# Mutating a nanobody against an antibiotic biosynthesis monooxygenase

The target is an antibiotic biosynthesis monooxygenase from Gammaproteobacteria, or possibly one domain of it. The site spans helices, strands and connecting loops, and mixes nonpolar side chains with polar and charged ones.

Target sequence: MSYQLIVQFKVKDGKADQFVEIMQNAKSRIAEAPGCQGVEVLLSADNPNKVVLSEVWETTELHDQYAAKMRESGSMDQMATFLDGMPESEIFEIK

Starting nanobody (VHH) sequence: QVQLVETGGGLVQAGGSLRLSCATSGFIPHLFVEGWYRQAPGKERELVASINQYGFIYYADSVKGRFTISRDNAKNTISLEMNSLKPDDTAVYYCNIAKYNNPGEGNWGQGTQVTVSS

Modelled complex:
């Protein structure tokens, strides 16, 4: 059983290109994490400030381990400077 | 059930500092947002700072550069370090943990009073 995580970012005006570049670098690191089965960075076709990160995880436990590692490292601080607020996220079971 | 206990409030002069702590107990969901809110008398509760499961941090414009939110993952404790306090920061401060997408919808603590004298 796999899980899909969808993270939606509202990016500050004029910052989307930089943010996407940061996300492409993050994609490589996430893809190497234990349990990660795929990562995509998506830019909304109609909203130039909306970026989505789509991740597939083997288990929610492996995702939770990755999340805890990110909390402890502080690696999200740089990304936060580009955003208008907290990202929205939801995790789904893939059927 | 998640229970939340705030500590660290008090009376401080303008320009001073305080550190608030919030201990959480019980089940924490996979995706969550924890935060500090404040409510001055006669006003609506407003978000001050929040942190999610990955460590993304948000600050209200009114506190940026003066307040720092942090999380001790081993103790399930969030803290708010408040520097350069102003009389306008006077309020009851609440901590909250919520499931993804909706900071402020989940469980609340009892609150701790912060009073900043001029």
């Amino acid at each position: 059983m796999s899980y899909q995580l969808i993270v939606q970012f509202k990016v500050k005006d004029g910052k989307a290109d930089q943010f996407v570049e940061i996300m492409q670098n993050a994609k490589s690191r996430i893809a190497e994490a234990p349990g990660c089965q795929g990562v995509e960075v998506l830019l909304s076709a109609d909203n130039p400030n909306k970026v989505v990160l789509s991740e597939v995880w083997e288990t929610t436990e492996l995702h939770d381990q990755y999340a805890a590692k990110m909390r402890e490292s502080g690696s999200m601080d740089q990304m936060a400077t580009f955003l208008d607020g907290m990202p929205e996220s939801e995790i789904f079971e893939i059927k | 059930q998640v229970q939340l206990v705030e500590t660290g409030g008090g009376l401080v002069q303008a320009g001073g500092s305080l550190r608030l702590s919030c201990a959480t107990s019980g089940f924490i969901p996979h995706l969550f947002v924890e935060g500090w809110y404040r409510q001055a008398p006669g006003k609506e509760r407003e978000l001050v700072a929040s942190i999610n499961q990955y460590g993304f941090i948000y600050y209200a414009d009114s506190v940026k550069g003066r307040f720092t939110i942090s999380r001790d993952n081993a103790k399930n404790t969030i803290s708010l370090e408040m520097n350069s306090l102003k009389p306008d920061d006077t309020a009851v401060y609440y901590c909250n943990i919520a499931k993804y997408n909706n900071p402020g919808e989940g469980n609340w603590g009892q609150g701790t009073q912060v009073t900043v004298s001029s």

All structures and outcomes here are computed, and none has been confirmed by experiment. Residues are numbered sequentially along each chain, without an antibody numbering scheme.

In the starting model, all three of the binder's complementarity-determining regions (CDRs) touch the target. Each step mutates the working design, meaning the best binder so far.

## Ile51Pro and Tyr54His

In CDR2, Ile51 grazes target Met86, while Tyr54 lies against target His63, Ala67 and Met76 and hydrogen-bonds to that histidine. With both mutations, predicted affinity falls, and no reliable pose emerges. Proline may distort the backbone, and histidine offers less nonpolar surface than tyrosine.

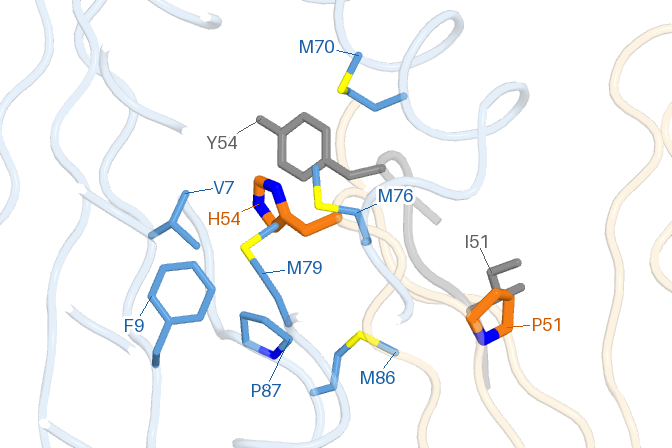
Ile51Pro and Tyr54His on the earlier pose near target Met76 and Met86, with old side chains gray, new ones orange and target residues blue. In every panel, a dashed line is a polar contact in that particular model; a bond that most other predictions lack is treated as absent in the text.

## Phe32Leu and Gln53Ile

Phe32 in CDR1 brushes target Arg71, and Gln53 in CDR2 hydrogen-bonds to target Ser89 and, through backbone, Arg71. The pair registers a drop in modelled affinity. The variant cannot be placed with confidence, so the lost ring and the lost amide are both possible causes.

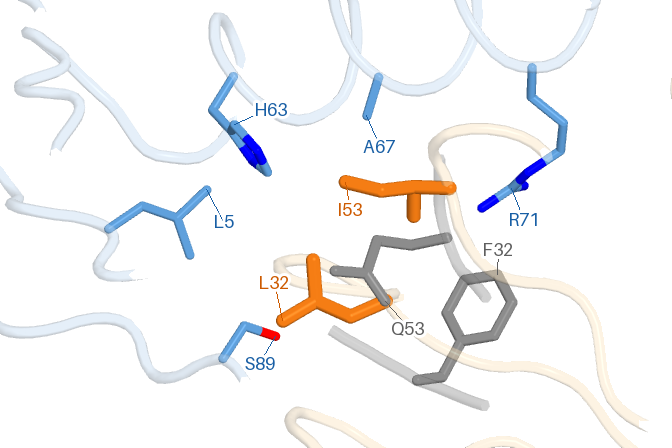
Phe32Leu and Gln53Ile beside target Arg71 and Ser89.

## Asn52Phe and Asn102Ser

Asn52 in CDR2 rests on target Met86, whereas Asn102 in CDR3 has no lasting contact. These mutations strengthen predicted binding, and both enter the working design.

Phe52 meets target Pro87, and Ser102 remains unengaged. The pose shifts, giving CDR1 backbone hydrogen bonds to target Asp64 and Arg71. Aromatic rings pair well with proline, which makes Phe52 a plausible contributor, although its effect is not isolated.

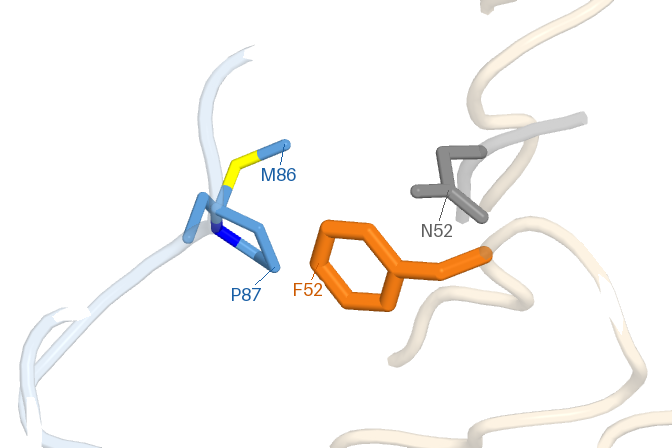
Asn52Phe beside target Met86 and Pro87.

## Tyr54Thr and Gly55Pro

Binder Tyr54 now sits among target Ile30, Tyr66, Ala67 and Met70 and hydrogen-bonds to target Glu55 and His63. Its neighbour Gly55 skims the target between Met70 and Met76. The predicted advantage lies heavily with the working design, and the variant finds no dependable pose. Threonine probably leaves space unfilled, while proline restricts a backbone that glycine leaves flexible.

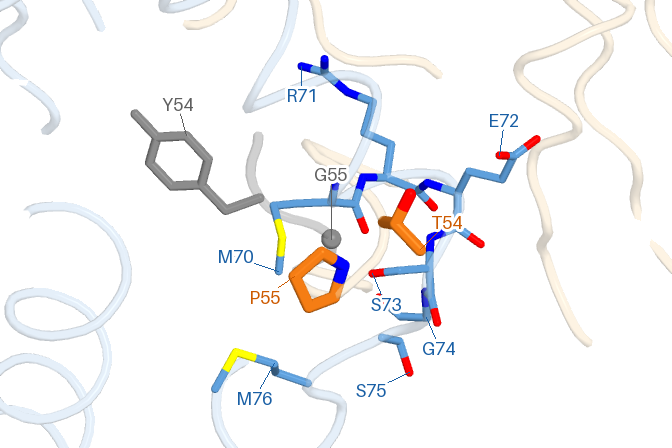
Tyr54Thr and Gly55Pro on the earlier pose, with target Met70 through Met76.

## Phe52Thr and Phe56Gly

In CDR2, Phe52 contacts target Pro87, and Phe56 contacts target Met23, Met76 and Met79. The variant is dropped, as it is expected to bind far worse. Its placement is uncertain, but removing two rings presumably costs much of the loop's hydrophobic contact.

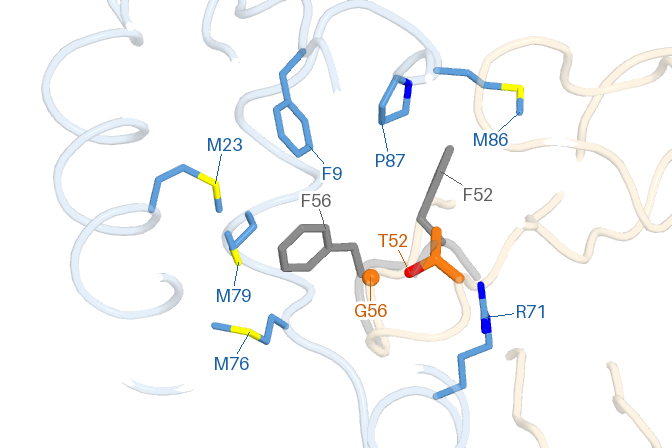
Phe52Thr and Phe56Gly on the earlier pose, near target Met23, Met76, Met79 and Pro87.

## His30Arg and Tyr54Ser

His30 in CDR1 hydrogen-bonds to target Thr60 and, through backbone, Asp64, while binder Tyr54 reaches target Glu55 and His63. Where both are replaced, computed affinity falls steeply, with no convincing pose. Serine may be too small for the space tyrosine fills, and arginine too long to reproduce the histidine's bonding.

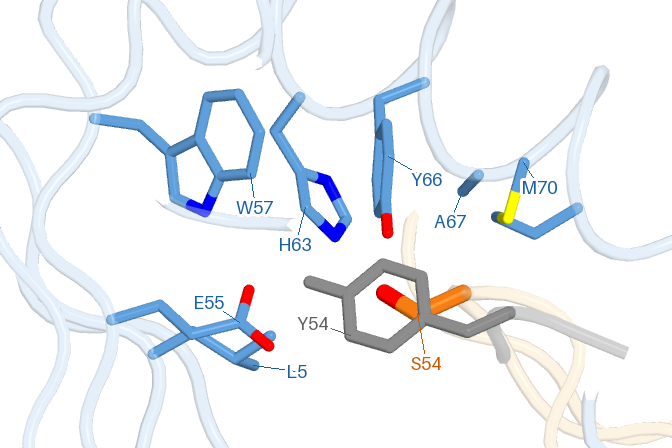
Tyr54Ser among target Glu55, His63, Tyr66 and Met70.

## Gln53Arg and Tyr54Thr

Binder Gln53 lightly touches target Leu5, Val7 and Arg71, among others, and the adjacent Tyr54 lies against target Tyr66 and Met70. Predicted affinity for this pair is lower. The binder adopts a different pose, in which Arg53 has no stable partner and Thr54 meets target Glu61 and hydrogen-bonds to Asp64. The loop seems to trade extensive packing for a smaller polar contact.

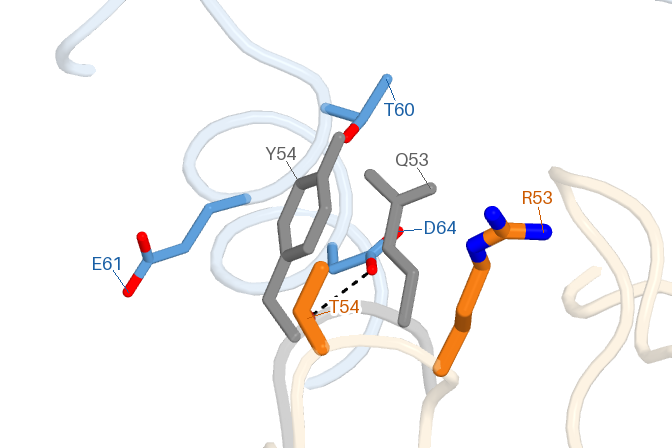
Gln53Arg and Tyr54Thr near target Thr60, Glu61 and Asp64, with the old binder laid onto the new pose.

## Phe32Tyr and Phe52Asn

Binder Phe32 lies against target Val7 and Pro87 through Ser89, sharing the proline with binder Phe52. The mutations greatly reduce modelled binding and leave the pose unresolved. Returning to asparagine probably forfeits the contact between ring and proline, and the tyrosine hydroxyl may be hard to accommodate.

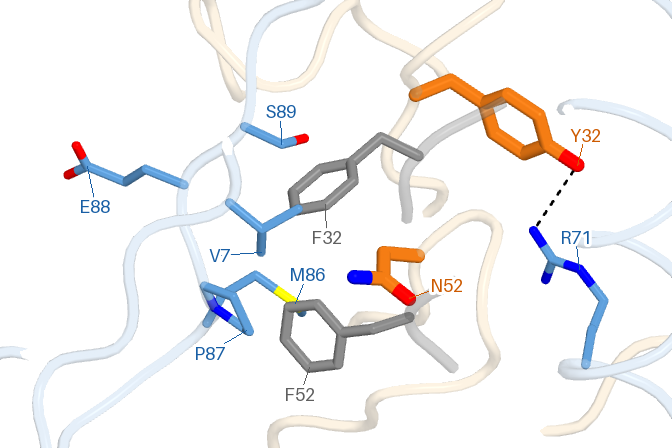
Phe32Tyr and Phe52Asn near target Val7, Pro87 and Ser89.

## Leu31Gly and Ile51Lys

Leu31 in CDR1 and Ile51 in CDR2 both lean on target Arg71. Predicted binding favors the working design over this variant. In a shifted pose, Gly31 only grazes target Asp64 and Ala67, and Lys51 only grazes target Arg71 and Met86. Lost packing and a positive charge near the arginine could each contribute.

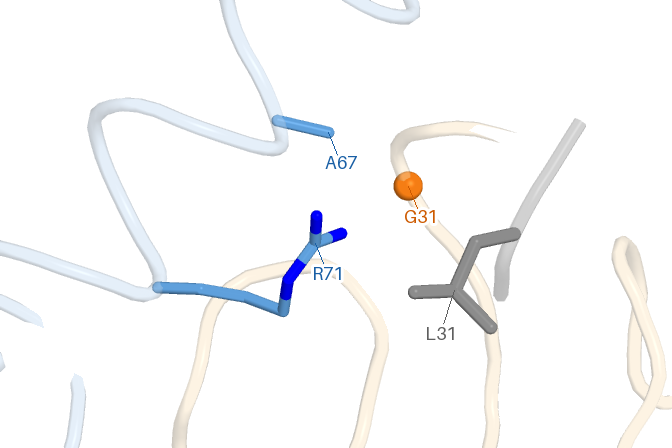
Leu31Gly beside target Ala67 and Arg71.

## Tyr54Trp and Asn101Glu

Binder Tyr54 hydrogen-bonds to target Glu55 and His63, and Asn101 in CDR3 to the backbone of target Ile91. The variant is discarded, with much weaker predicted binding and no trustworthy pose. Tryptophan may be too bulky, and glutamate may be repelled by target Glu88 and Glu90.

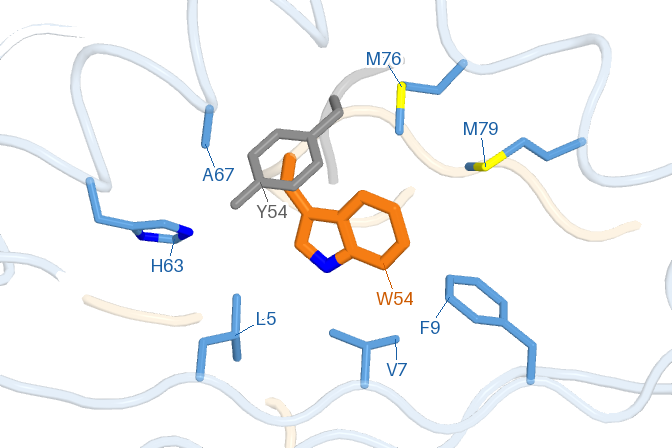
Tyr54Trp among target Val7, Phe9, His63 and Met76.

## Tyr54Leu and Tyr58Ile

Binder Tyr54 combines its two hydrogen bonds with nonpolar contacts, including target Ile30 and Met70. Tyr58, also in CDR2, just reaches target Ala80. With these mutations, predicted affinity climbs sharply, and both are carried forward.

Leu54 lightly contacts target Met23, Ile30, Leu53, Glu55, Met70 and Met76, while Ile58 brushes target Ala80 and Met86. The pose shifts, and binder His30 settles against target Thr60 and Asp64. Leucine may suit its largely nonpolar surroundings better than tyrosine, but such light contacts do not explain the size of the gain, which belongs to the pair.

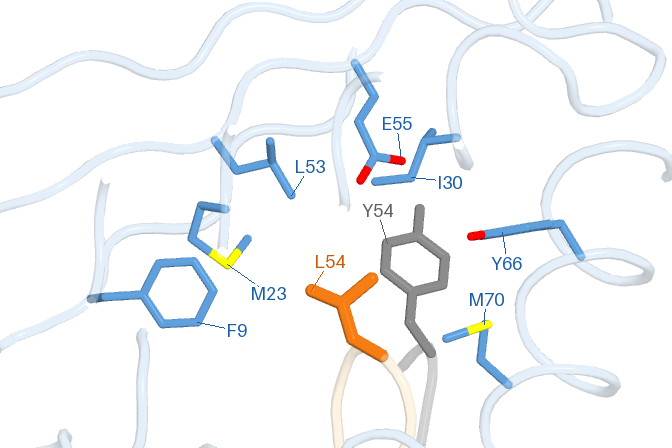
Tyr54Leu among target Met23, Ile30, Leu53 and Met70.

## Glu34Asp and Gln53Asp

Glu34 in CDR1 forms a salt bridge with target Arg71, and binder Gln53 now rests on target Val7. Computed affinity is down by a wide margin, and no pose is well supported. The shorter acid at position 34 may miss the arginine, while a charge at 53 would be costly to bury beside valine.

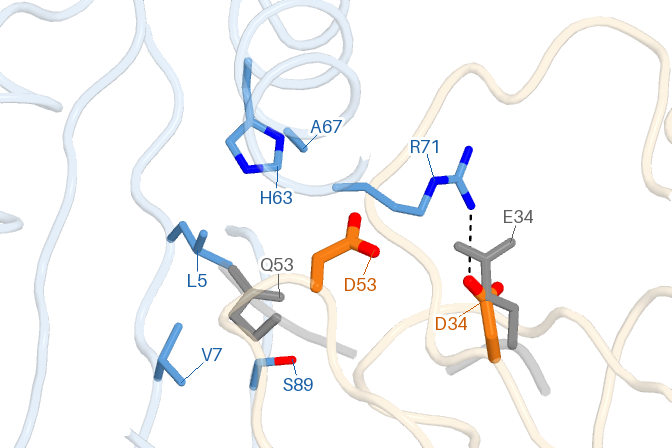
Glu34Asp and Gln53Asp near target Val7 and Arg71.

## Leu31Arg and Gly55Ser

Binder Leu31 now covers target Leu5 and Ser89 through Ile91, while binder Gly55 skims target Met70, Arg71, Met76 and Asp77. The mutations severely weaken predicted binding, leaving no credible pose. Arginine is probably a poor match for the leucine's nonpolar partners, and serine may crowd or strain CDR2.

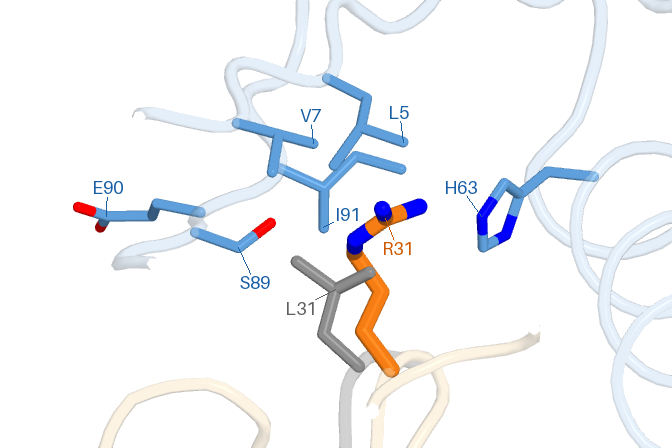
Leu31Arg on the earlier pose, near target Leu5, Ser89 and Ile91.

## Gln53Val and Leu54Tyr

Binder Gln53 touches target Val7, and binder Leu54 sits loosely near target Met23 and Leu53. In predicted binding, the working design has the advantage. Val53 only brushes target Arg71 and Ser89. Tyr54 regains broad packing and its hydrogen bond to target Glu55, but binder Phe52 and Phe56 lose target Leu83 and Phe19, respectively. The larger ring may make its contacts at its neighbours' expense.

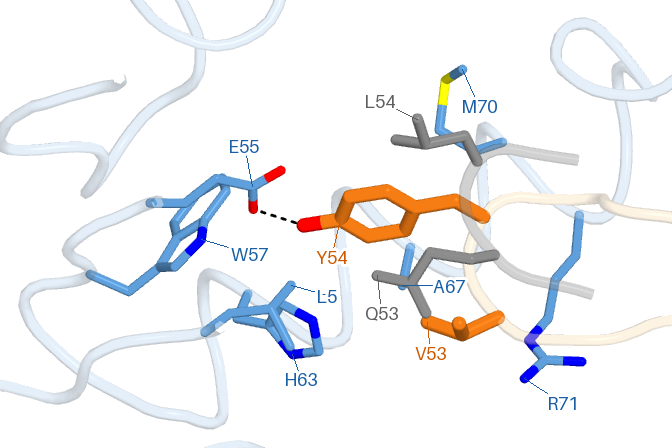
Gln53Val and Leu54Tyr near target Glu55, His63 and Arg71.

## Ile57Arg and Tyr100Trp

Ile57 in CDR2 lies on target Asp77, and Tyr100 in CDR3 on target Pro87 and Ser89. This variant is set aside, being expected to bind far worse. Arg57 keeps the aspartate contact and adds a hydrogen bond to the backbone of target Arg71, while Trp100 meets target Glu88. Although CDR2 gains some packing, its phenylalanines again lose target Leu83 and Phe19, which may outweigh the additions.

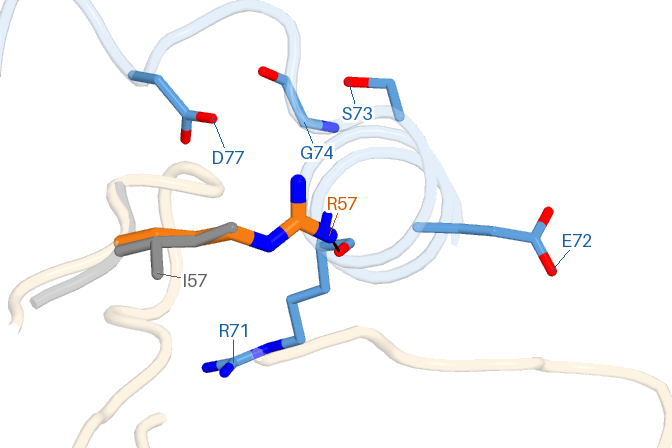
Ile57Arg beside target Arg71 and Asp77.

## Ile51Leu and Asn101Tyr

Binder Ile51 holds target Arg71 through packing and a backbone hydrogen bond, and binder Asn101 grazes target Glu88 and Ser89. Where these mutations are made, modelled affinity drops sharply. Leu51 keeps the packing but loses the bond, while Tyr101 pairs backbones with target Ser89 and touches Glu90. The pose shifts and binder Leu31 leaves target Leu5, so the cost may partly lie in displacing CDR1.

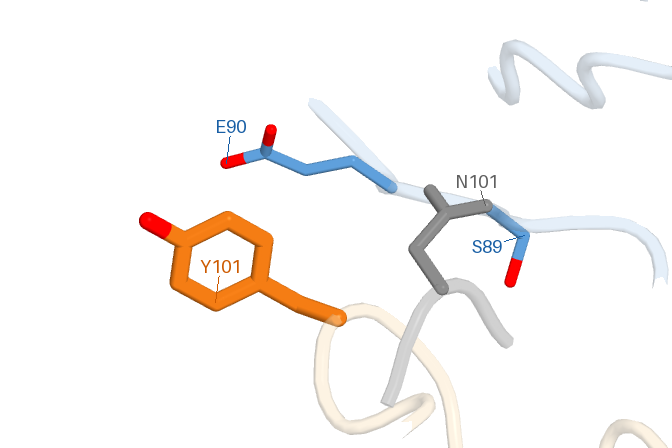
Asn101Tyr beside target Ser89 and Glu90, with the old binder laid onto the new pose.

## Gln53Val and Tyr100Leu

Binder Gln53 contacts target Val7, and binder Tyr100 contacts target Pro87 and Ser89. Predicted affinity is up, and the variant becomes the working design.

Val53 reaches target Phe9, Leu100 keeps target Pro87, and binder Leu54 settles against target Leu53. Valine earlier accompanies a loss when paired with Tyr54, so any benefit may depend on the neighbouring leucine. Tyr100Leu could also account for the gain.

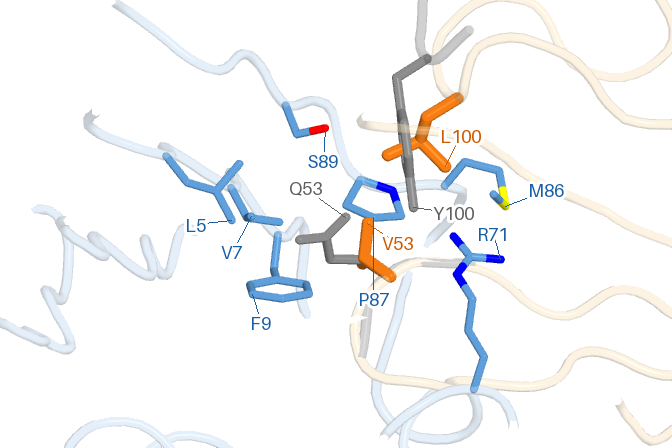
Gln53Val and Tyr100Leu near target Val7, Phe9 and Pro87.

## Ile51Gln and Phe56Tyr

Binder Ile51 rests on target Arg71, and binder Phe56 is surrounded by target Phe9, Phe19, Met76, Met79, Ala80 and Leu83. The mutations greatly reduce expected binding, and the pose becomes uncertain. Burying a hydroxyl among these nonpolar residues is probably costly, though glutamine may also disturb the arginine contact.

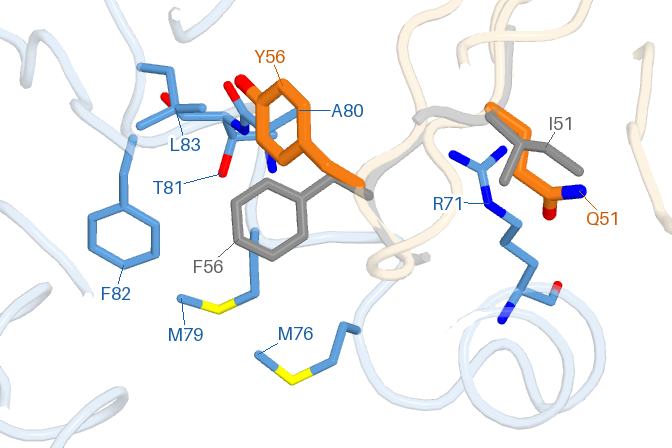
Ile51Gln and Phe56Tyr on the earlier pose, near target Arg71, Met79 and Leu83.

## The resulting design and what the target favors

The best design carries Asn52Phe, Gln53Val, Tyr54Leu, Tyr58Ile, Tyr100Leu and Asn102Ser. It is predicted to bind far better than the start, with a confidently modelled interface.

Final sequence: QVQLVETGGGLVQAGGSLRLSCATSGFIPHLFVEGWYRQAPGKERELVASIFVLGFIIYADSVKGRFTISRDNAKNTISLEMNSLKPDDTAVYYCNIAKLNSPGEGNWGQGTQVTVSS

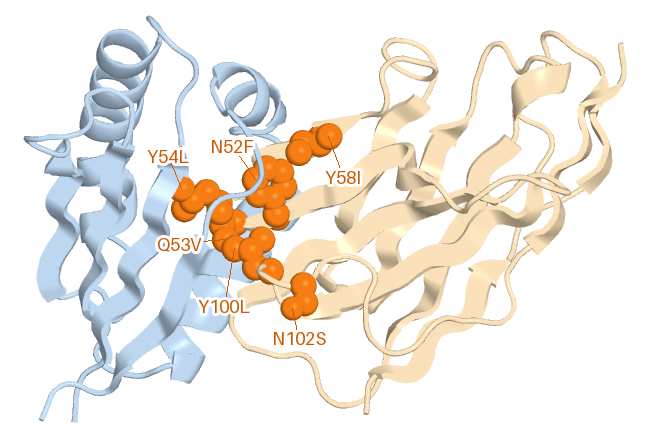
The final complex, with the target pale blue, the binder pale orange and side chains that differ from the start as orange spheres.

Because every step pairs two mutations, preferences at single positions are inferences. The predictions chiefly favor a hydrophobic CDR2. Binder Phe52 covers target Ala80, Leu83, Met86 and Pro87, and binder Phe56 occupies the pocket around target Phe9, Phe19 and Met79. Between the rings, modest aliphatic side chains fare best, with Val53 on target Phe9 and Leu54 on target Met23 and Leu53.

Around this core, the models favor keeping binder Phe32, Ile51 and the salt-bridging Glu34 against target Arg71. They also favor His30 hydrogen-bonded to target Asp64, Leu31 on target Leu5 and Ile91, and Leu100 on target Pro87.

The predictions argue against proline in CDR2, charges at binder positions 31, 51, 53 and 57, small polar or aromatic residues at 54, replacement of Gly55, and smaller or more polar residues at 52 and 56. An added hydrogen bond does not appear to repay the loss of packing around those two phenylalanines.